Engineer: The starting design is an antibody Fv against MraZ, a bacterial transcriptional regulator.

Target: MFRGTFKHTIDGKGRLSIPSKYRELLETRYELPLYVTLQEDHLIVFPADEWRVFEAKFNEVSVFDNKLRMLQRHFYSMAHDVTVDKAGRILLPQTLREQSGLDKNVLICGMVNTFEIWDPERYEKSYDSFVKNSGESFAAAREYGI

Starting design: VH: QVQLQESGPGLVKPSETLSLTCTVSGGSVDEEFTQLGWIRQPPGKGLEWIGSIYDGETTNYNPSLKSRVTISVDTSKNQFSLKMNSMTAADTAVYYCARSPRATSILELLALFGSFPYWGQGTLVTVSS VL: QSALTQPPSVSGAPGQRVAISCTGSSANIGASKSVHWYQQLPRTAPKLLIYGNNNRPSGVPDRFSGSQSGTSASLVITGLQPEDEADYFCQSRDSSLIALVFGTGTKVTVL

The two are predicted to dock like this:
């Protein structure tokens, strides 16, 4: 289970170290390679087995809704498989870094079976927007469990 | 907060067309990734999905009812509607409108897909001479 | 017509555990389609109780739980309480019908 938030850096070649706790999980509980794609303003990283589950679910629901099919096309067009090198790093494609607004400093956030990579400033704006709209956000969370 | 309210006649004669409208507040009928549905429940019986419209565009109907059902959206009034032709006594039921959740992420959207957290109060439609 | 079968009724005393089965096929639950559960109190609209097999919406007590295995799903109520007396419906998607399908419904009686 990927948990916690970590401050990491991307080097000049676009490489990002995976937190040591996450590397242990990837070795023992998940399949490689990793798949990385863009969700609006951050990256989502899937182990290969979790990516297959995501694909199967998306294929199933997209037959009902043309806009879901267009969203599916977006996720697949932005998806890159990445390998974890011997030093425990992944190479993030430049296009993904640019579109997600990632620079040198990033936050890595665990999301149980996936993890996310955020620009710290965008992460703070996302959190501040949540707090500012807390009445409506909490009402929605109570109804959906989010 | 999203709220739904059915309106329409409570009594319909056999062979006539039922027309029901659902008024939505606290959200738009044409929001992206939205399913708007109609479900009915005959007195003392279970729930039957009639059909849905996705993103105000794509319709999907229960195969057993498809030949006589139309679901449509009126974005100017923020409403969606059910028309059902050739009503019979077997169509006497409480009719509910329902709406899919707003999801904040793709993973959440996929987990909630097909569910209806928002329901109207229901309206009884009796088919009788 | 329902593609998902539930027992017509189950009963239990306060504090007991009850389980409600939802039996489907290879075209729905057996094809890894998500199962959602609804609680319907008398003369009210259904309320979403469980979504995506095992997720509870906010405000749903943790004594309600869902699971899925093979072509079947199960809703379990532990610590049964008088207010749990209601009808319960499962729901999934069916690829053969290209449709949403509800289960036949189960009345839970608290003795």
């Amino acid at each position: 289970m990927f948990r916690g938030t970590f401050k990491h850096t991307i080097d000049g070649k676009g490489r990002l170290s995976i937190p040591s706790k996450y590397r242990e999980l990837l070795e023992t509980r998940y399949e490689l390679p990793l798949y990385v794609t863009l969700q609006e303003d951050h990256l989502i990283v899937f182990p290969a087995d979790e990516w297959r589950v995501f694909e199967a679910k998306f294929n199933e629901v997209s037959v009902f809704d043309n806009k879901l099919r267009m969203l599916q096309r977006h996720f697949y067009s932005m998806a890159h498989d990445v390998t974890v090198d011997k030093a425990g790093r992944i190479l993030l494609p430049q296009t993904l870094r640019e579109q997600s607004g990632l620079d040198k400093n990033v936050l890595i956030c665990g999301m149980v079976n996936t993890f996310e990579i955020w620009d710290p400033e965008r992460y703070e704006k996302s959190y501040d927007s949540f707090v500012k709209n807390s009445g409506e956000s909490f009402a929605a969370a109570r109804e959906y469990g989010i | 907060q999203v709220q739904l309210q059915e309106s329409g006649p409570g009594l319909v004669k056999p062979s006539e067309t039922l027309s029901l409208t659902c008024t939505v507040s606290g959200g738009s009928v044409d929001e992206e990734f939205t399913q708007l549905g109609w479900i009915r429940q005959p007195p003392g019986k279970g729930l039957e999905w009639i059909g849905s419209i996705y993103d105000g565009e794509t319709t999907n109907y229960n195969p057993s009812l498809k030949s006589r059902v139309t679901i449509s959206v009126d974005t100017s009034k923020n409403q969606f509607s059910l028309k059902m032709n050739s009503m019979t006594a077997a169509d006497t039921a409480v009719y509910y409108c329902a709406r899919s959740p707003r999801a904040t992420s793709i993973l959440e959207l996929l987990a909630l897909f097909g569910s209806f957290p928002y329901w109207g109060q229901g309206t009884l439609v009796t088919v009788s001479s | 017509q329902s593609a998902l079968t539930q027992p017509p009724s189950v009963s239990g005393a306060p504090g007991q555990r009850v389980a409600i089965s939802c039996t489907g096929s290879s075209a729905n639950i057996g094809a890894s389609k998500s199962v959602h559960w609804y609680q319907q109190l008398p003369r009210t609209a259904p309320k979403l109780l469980i979504y995506g097999n095992n997720n509870r919406p906010s405000g749903v007590p943790d004594r309600f739980s869902g699971s899925q295995s093979g072509t079947s799903a199960s809703l379990v109520i532990t610590g049964l309480q008088p207010e749990d007396e209601a009808d319960y419906f499962c729901q999934s998607r069916d690829s053969s019908l290209i449709a949403l399908v509800f289960g036949t419904g189960t009345k839970v009686t608290v003795l």

How does it sit?

Analyst: Every structure and outcome here is a computational prediction, with no assay behind it. Numbering is sequential along each chain, and residues without a VH or VL label belong to MraZ.

CDR-H3 lays VH Ile106, Leu107, Leu110 and Phe113 across a hydrophobic, largely helical surface including Phe54, Phe58, Val61, Phe64 and Leu68. VH Phe33 rests against Lys67, Leu68 and Leu71, VH Tyr54 meets Phe64 and Asp65, and VL Arg93 forms a salt bridge with Glu60.

Engineer: What does VL S58H do in the first round?

Analyst: It is predicted to be tolerated, without benefit, and is not kept. The CDR-L2 serine grazes Ala141 and Gly145, while the larger histidine packs against Arg142 and Gly145. Extra contact near the target's C-terminus apparently adds little.

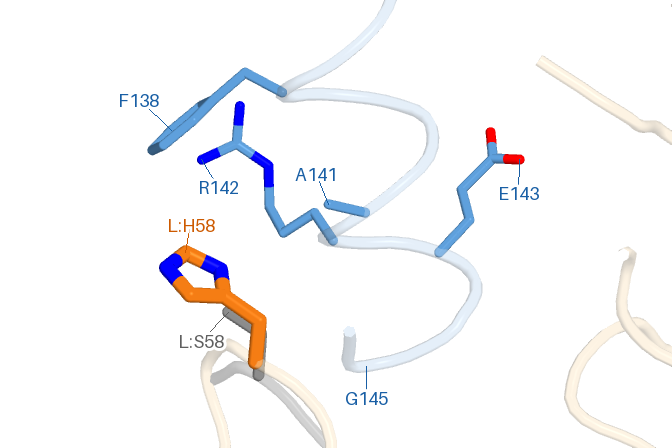
VL S58H near target Ala141, Arg142 and Gly145, with the old side chain gray, the new one orange and target residues blue. Each close-up shows one of several predicted models, with close polar atoms joined by dashes; the text counts only contacts that most of the models share.

Engineer: And VH P117A, in CDR-H3?

Analyst: This is predicted to improve binding and becomes the best design so far. Alanine packs against Tyr144, which proline only brushes. VH Glu57 gains a salt bridge with Lys67 and VH Phe113 reaches Asp65, though VH Asn60 leaves Phe64. Removing proline's backbone constraint may let the loop settle differently.

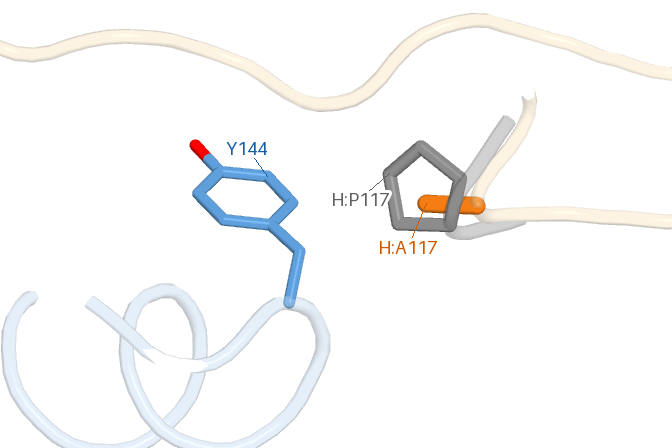
VH P117A beside target Tyr144.

Engineer: What about VL P57K?

Analyst: Predicted binding is essentially unchanged, so proline stays. It skims Tyr144 and Gly145 from CDR-L2, and the flexible lysine finds no lasting partner.

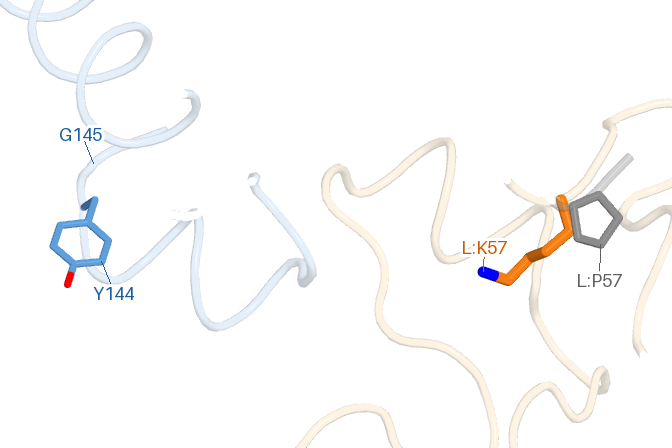
VL P57K near target Tyr144 and Gly145.

Engineer: Suppose VH L110F and F113L come with VL P57A and R93D.

Analyst: The combination is predicted to be severely damaging and is dropped. Beforehand, VH Leu110 and Phe113 cover the hydrophobic surface and VL Arg93 pairs with Glu60; afterwards, no pose is reliable. Reshaped packing or an acid near Glu60 could be responsible, but no mutation can be singled out.

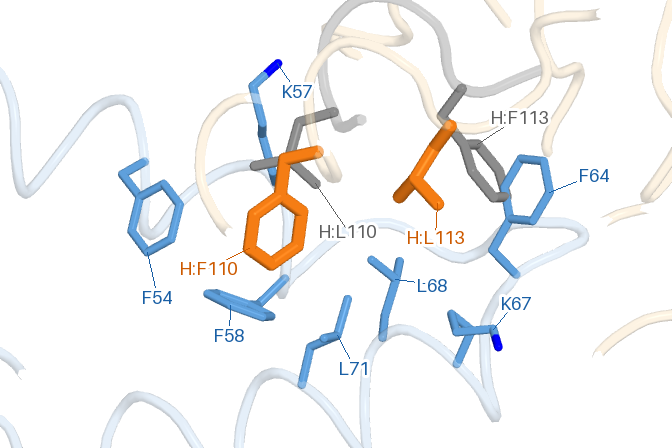
VH L110F and F113L with target Phe54, Phe58, Phe64 and Leu68.

Engineer: How about VH T58V and Y118V with VL Y51V and R93K?

Analyst: Together they are predicted to be neutral and are not adopted. The pose moves, VH Val58 lacks threonine's hydrogen bond to Asn66, and the other valines lose contact with the C-terminal region. VL Lys93 packs against Val61 and Phe64 without arginine's salt bridge, suggesting that bridge is dispensable.

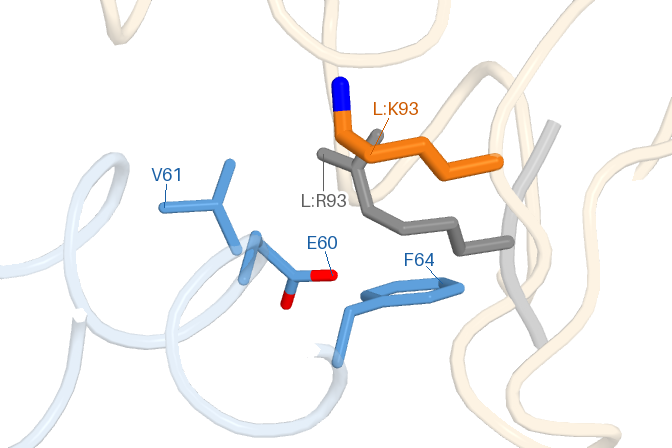
VL R93K with target Glu60, Val61 and Phe64.

Engineer: What happens with VH F113P alone?

Analyst: It is expected to be a much weaker binder, so phenylalanine remains. The aromatic ring covers Val61, Phe64, Asp65 and Leu68, whereas proline merely grazes Glu60. The pose shifts, and VH Ile106 and Leu110 both lose Phe58. Lost bulk and a constrained backbone probably both matter.

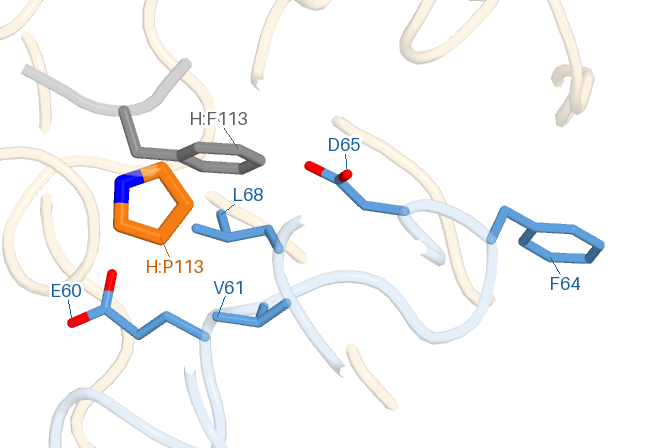
VH F113P with target Glu60, Val61, Phe64 and Leu68.

Engineer: And VH Y54I, in CDR-H2?

Analyst: That is predicted to be advantageous and is carried forward. Isoleucine keeps tyrosine's contacts with Phe64 and Asp65. VL Ser95 now meets Glu60, VL Ile98 meets Val63 and VL Leu100 meets Phe64, although VH Phe113 loses Asp65 and VL Lys33 loses Glu60. The smaller side chain may let CDR-L3 fit more closely.

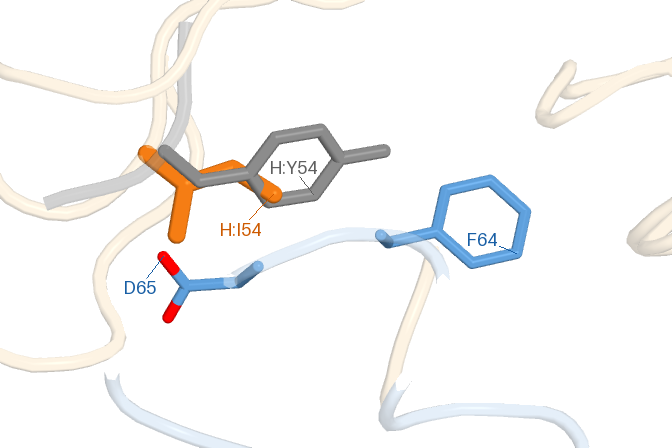
VH Y54I against target Phe64 and Asp65.

Engineer: Does VH L107I change anything?

Analyst: It is predicted to be tolerated, with no gain, and leucine stays. Both isomers pack against Phe46 and Phe54, so this CDR-H3 position seems to accept either shape.

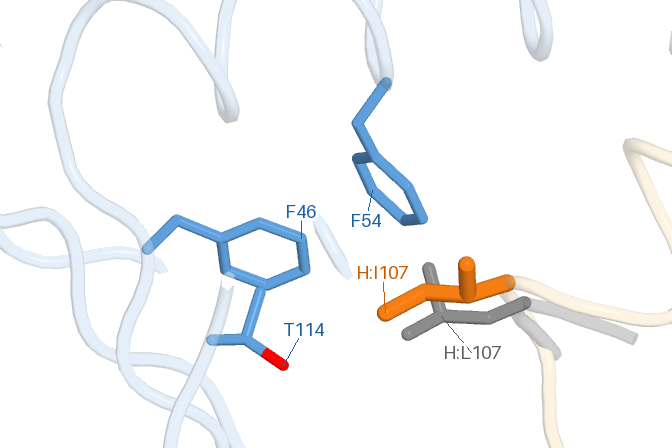
VH L107I with target Phe46, Phe54 and Thr114.

Engineer: What about VH T58D?

Analyst: It is a poorer predicted binder and is discarded. The CDR-H2 threonine hydrogen-bonds to Asp65. Aspartate bonds to Asn66 instead, but puts negative charge beside Asp65, and the recently gained CDR-L3 contacts disappear. Repulsion plausibly outweighs the new bonds.

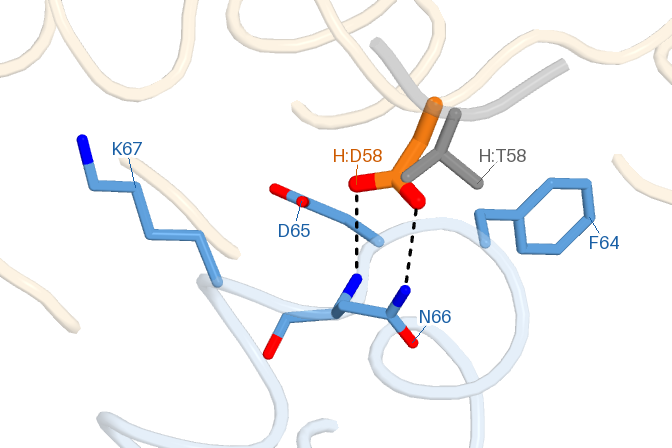
VH T58D near target Asp65, Asn66 and Lys67.

Engineer: And VH F33W, in CDR-H1?

Analyst: This is predicted to impair binding, so it is left out. Tryptophan touches Lys67, Leu68 and Leu71 just as phenylalanine does. The contacts offer no clear explanation, though the larger ring may fit less comfortably.

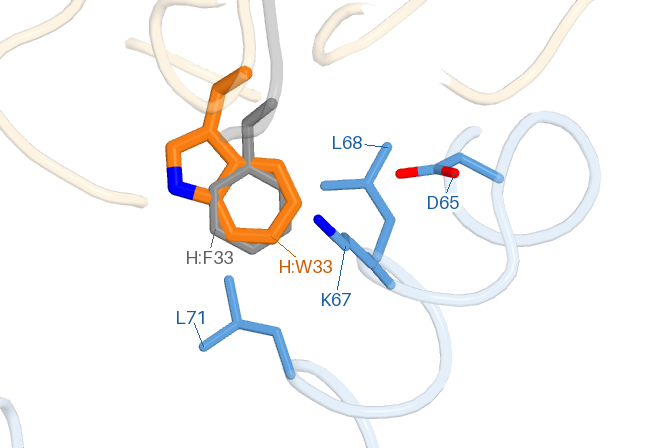
VH F33W against target Lys67, Leu68 and Leu71.

Engineer: The next round combines VH T58S with VL R93L, D94E and A99S. How does it fare?

Analyst: It is expected to be a stronger binder and becomes the best design so far. VH Ser58 preserves the hydrogen bond to Asp65. VL Leu93 packs against Phe64, where arginine had been touching Val61 and Phe64 without its earlier salt bridge. VL Glu94 makes no lasting contact, and VL Ser99 only brushes Phe64. Leucine plausibly suits that aromatic neighbor, but the credit belongs to the group.

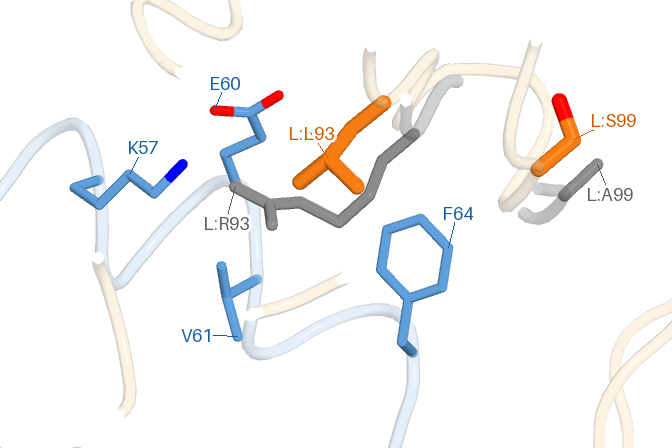
VL R93L and A99S near target Glu60, Val61 and Phe64.

Engineer: What does VH D55N do?

Analyst: Predicted binding stays level, and aspartate is retained. In CDR-H2, asparagine replaces a like-charge encounter with a hydrogen bond to Asp65 and still packs against Lys67. The pose also shifts, and the contacts leave the lack of benefit unexplained.

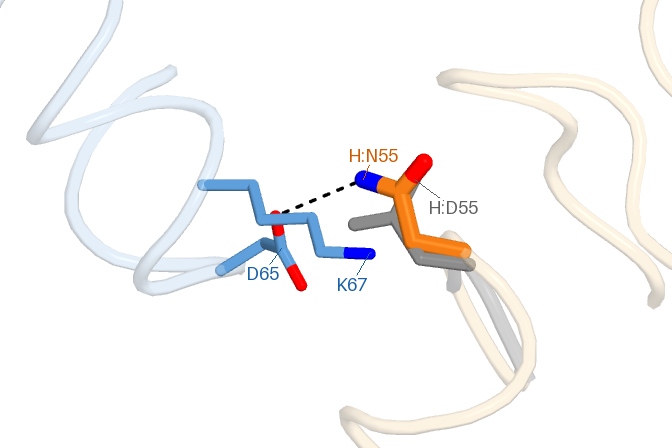
VH D55N with target Asp65 and Lys67.

Engineer: And VL S34D, in CDR-L1?

Analyst: It is predicted to be neutral and is not kept. Serine has no stable contact, while aspartate forms a salt bridge with Lys57. However, VH Glu57 loses its bridge to Lys67, perhaps cancelling the gain.

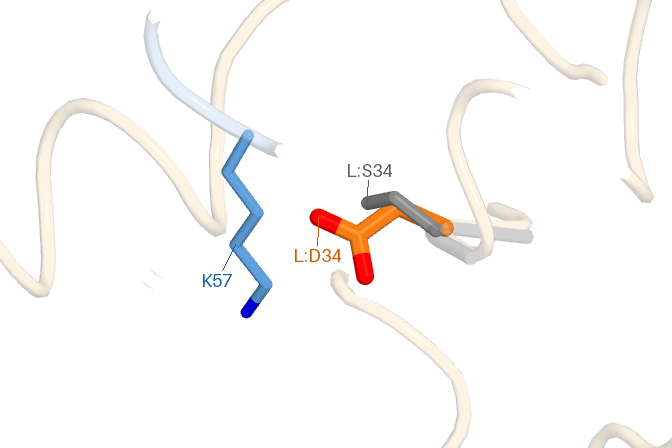
VL S34D beside target Lys57.

Engineer: How about VL L93V?

Analyst: It is expected to bind about as well, so leucine stays. Valine still packs against Phe64 in a shifted pose, suggesting that either aliphatic side chain serves.

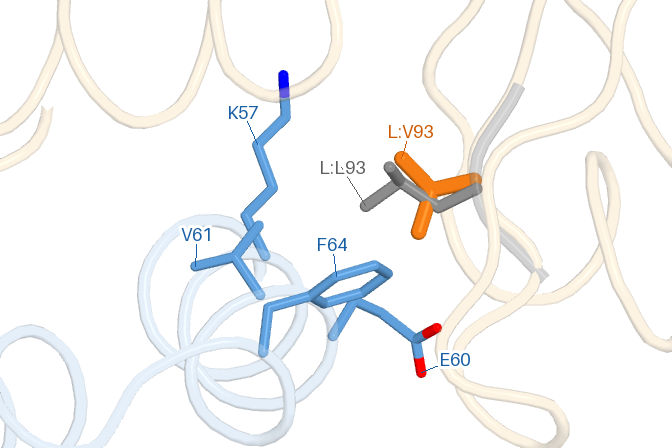
VL L93V near target Val61 and Phe64.

Engineer: Suppose VH E32S and F113L join VL S32L and S99F.

Analyst: The result is a far poorer predicted binder and is dropped. VH Ser32 gains a hydrogen bond to Lys67 and VL Leu32 packs against Glu60, while VL Phe99 finds no partner. VH Leu113 keeps Val61 but loses Phe64 and Leu68, and the pose moves, breaking CDR-H2's bonds to Asp65 and Lys67. Losing the ring is a likely cause, given VH F113P, but it is not isolated here.

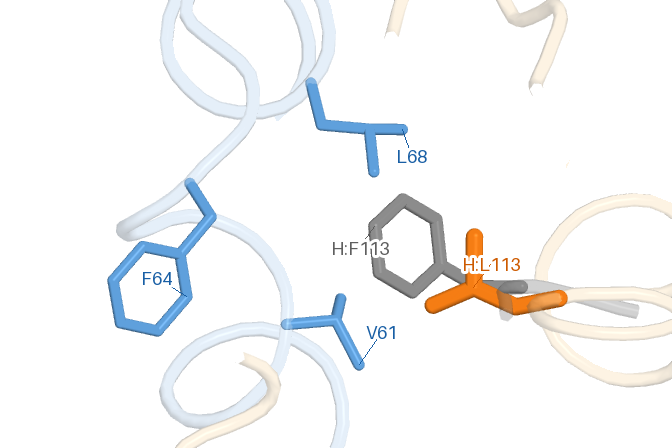
VH F113L with target Val61, Phe64 and Leu68.

Engineer: What about VL S32R, S95E, I98V and S99Y?

Analyst: This set is predicted to be damaging and is not adopted. VL Val98 retains Val63 and Phe64, while VL Arg32 and Tyr99 barely reach the target. VL Glu95 loses serine's packing against Glu60, possibly through repulsion. The pose shifts and VH Leu110 leaves Val61, but the individual effects cannot be separated.

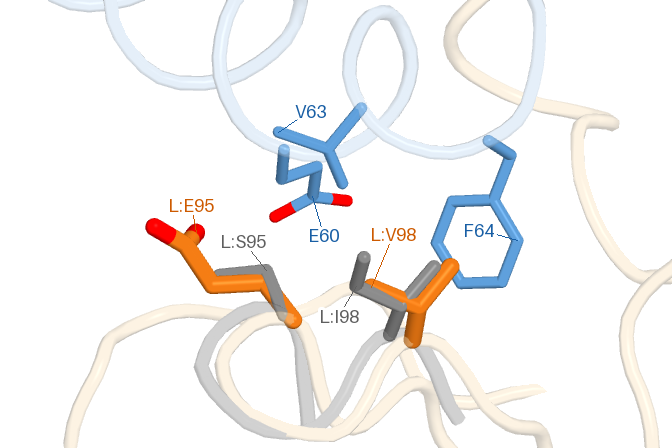
VL I98V and S95E near target Glu60, Val63 and Phe64.

Engineer: And VL A31T?

Analyst: Predicted binding hardly changes, so alanine remains. It grazes Glu60 from CDR-L1, whereas threonine makes no lasting contact. VL Ser32 gains a hydrogen bond to Lys57, but packing is lost at Glu60, Val61 and Phe64.

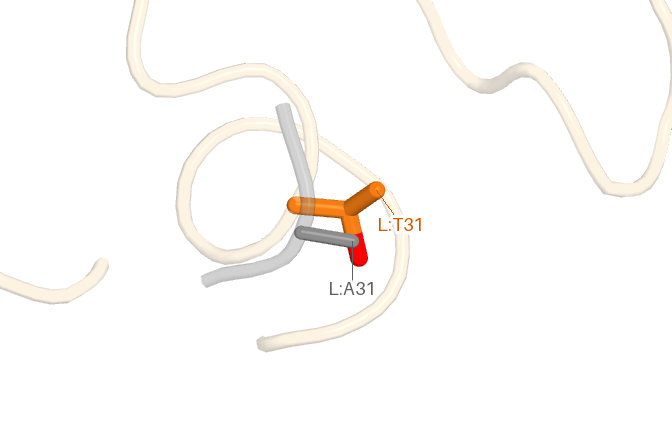
VL A31T, with no target residue close enough to draw.

Engineer: Which design is best overall?

Analyst: The one carrying VH Y54I, T58S and P117A with VL R93L, D94E and A99S. It is expected to be a much stronger binder than the start, and its modelled interface is confident.

Final design: VH: QVQLQESGPGLVKPSETLSLTCTVSGGSVDEEFTQLGWIRQPPGKGLEWIGSIIDGESTNYNPSLKSRVTISVDTSKNQFSLKMNSMTAADTAVYYCARSPRATSILELLALFGSFAYWGQGTLVTVSS VL: QSALTQPPSVSGAPGQRVAISCTGSSANIGASKSVHWYQQLPRTAPKLLIYGNNNRPSGVPDRFSGSQSGTSASLVITGLQPEDEADYFCQSLESSLISLVFGTGTKVTVL

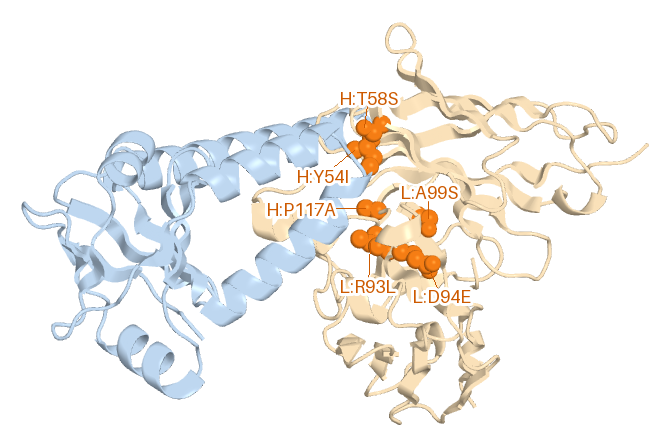
The final complex, with the target pale blue, the binder pale orange and side chains that differ from the start as orange spheres.

Engineer: So what does this target want from a binder?

Analyst: The predictions favor hydrophobic coverage of its helical surface. VH Ile106 and Leu110 supply aliphatic packing against Phe54 and Phe58, while leucine or isoleucine at VH 107 meets Phe46. VH Phe113 spans Val61, Phe64 and Leu68, and every variant replacing it fares much worse. Phenylalanine is preferred to tryptophan at VH 33. Phe64 is best surrounded by aliphatic side chains: VH Ile54, leucine or valine at VL 93, and VL Ile98 and Leu100. Alanine is favored over proline at VH 117.

At the polar edge, the predictions favor a small hydroxyl side chain at VH 58 for Asp65, with VH Glu57 pairing with Lys67. They argue against aspartate at VH 58, proline at VH 113 and, less certainly, acids facing Glu60. Added contacts at Lys57 or the C-terminus bring no predicted gain.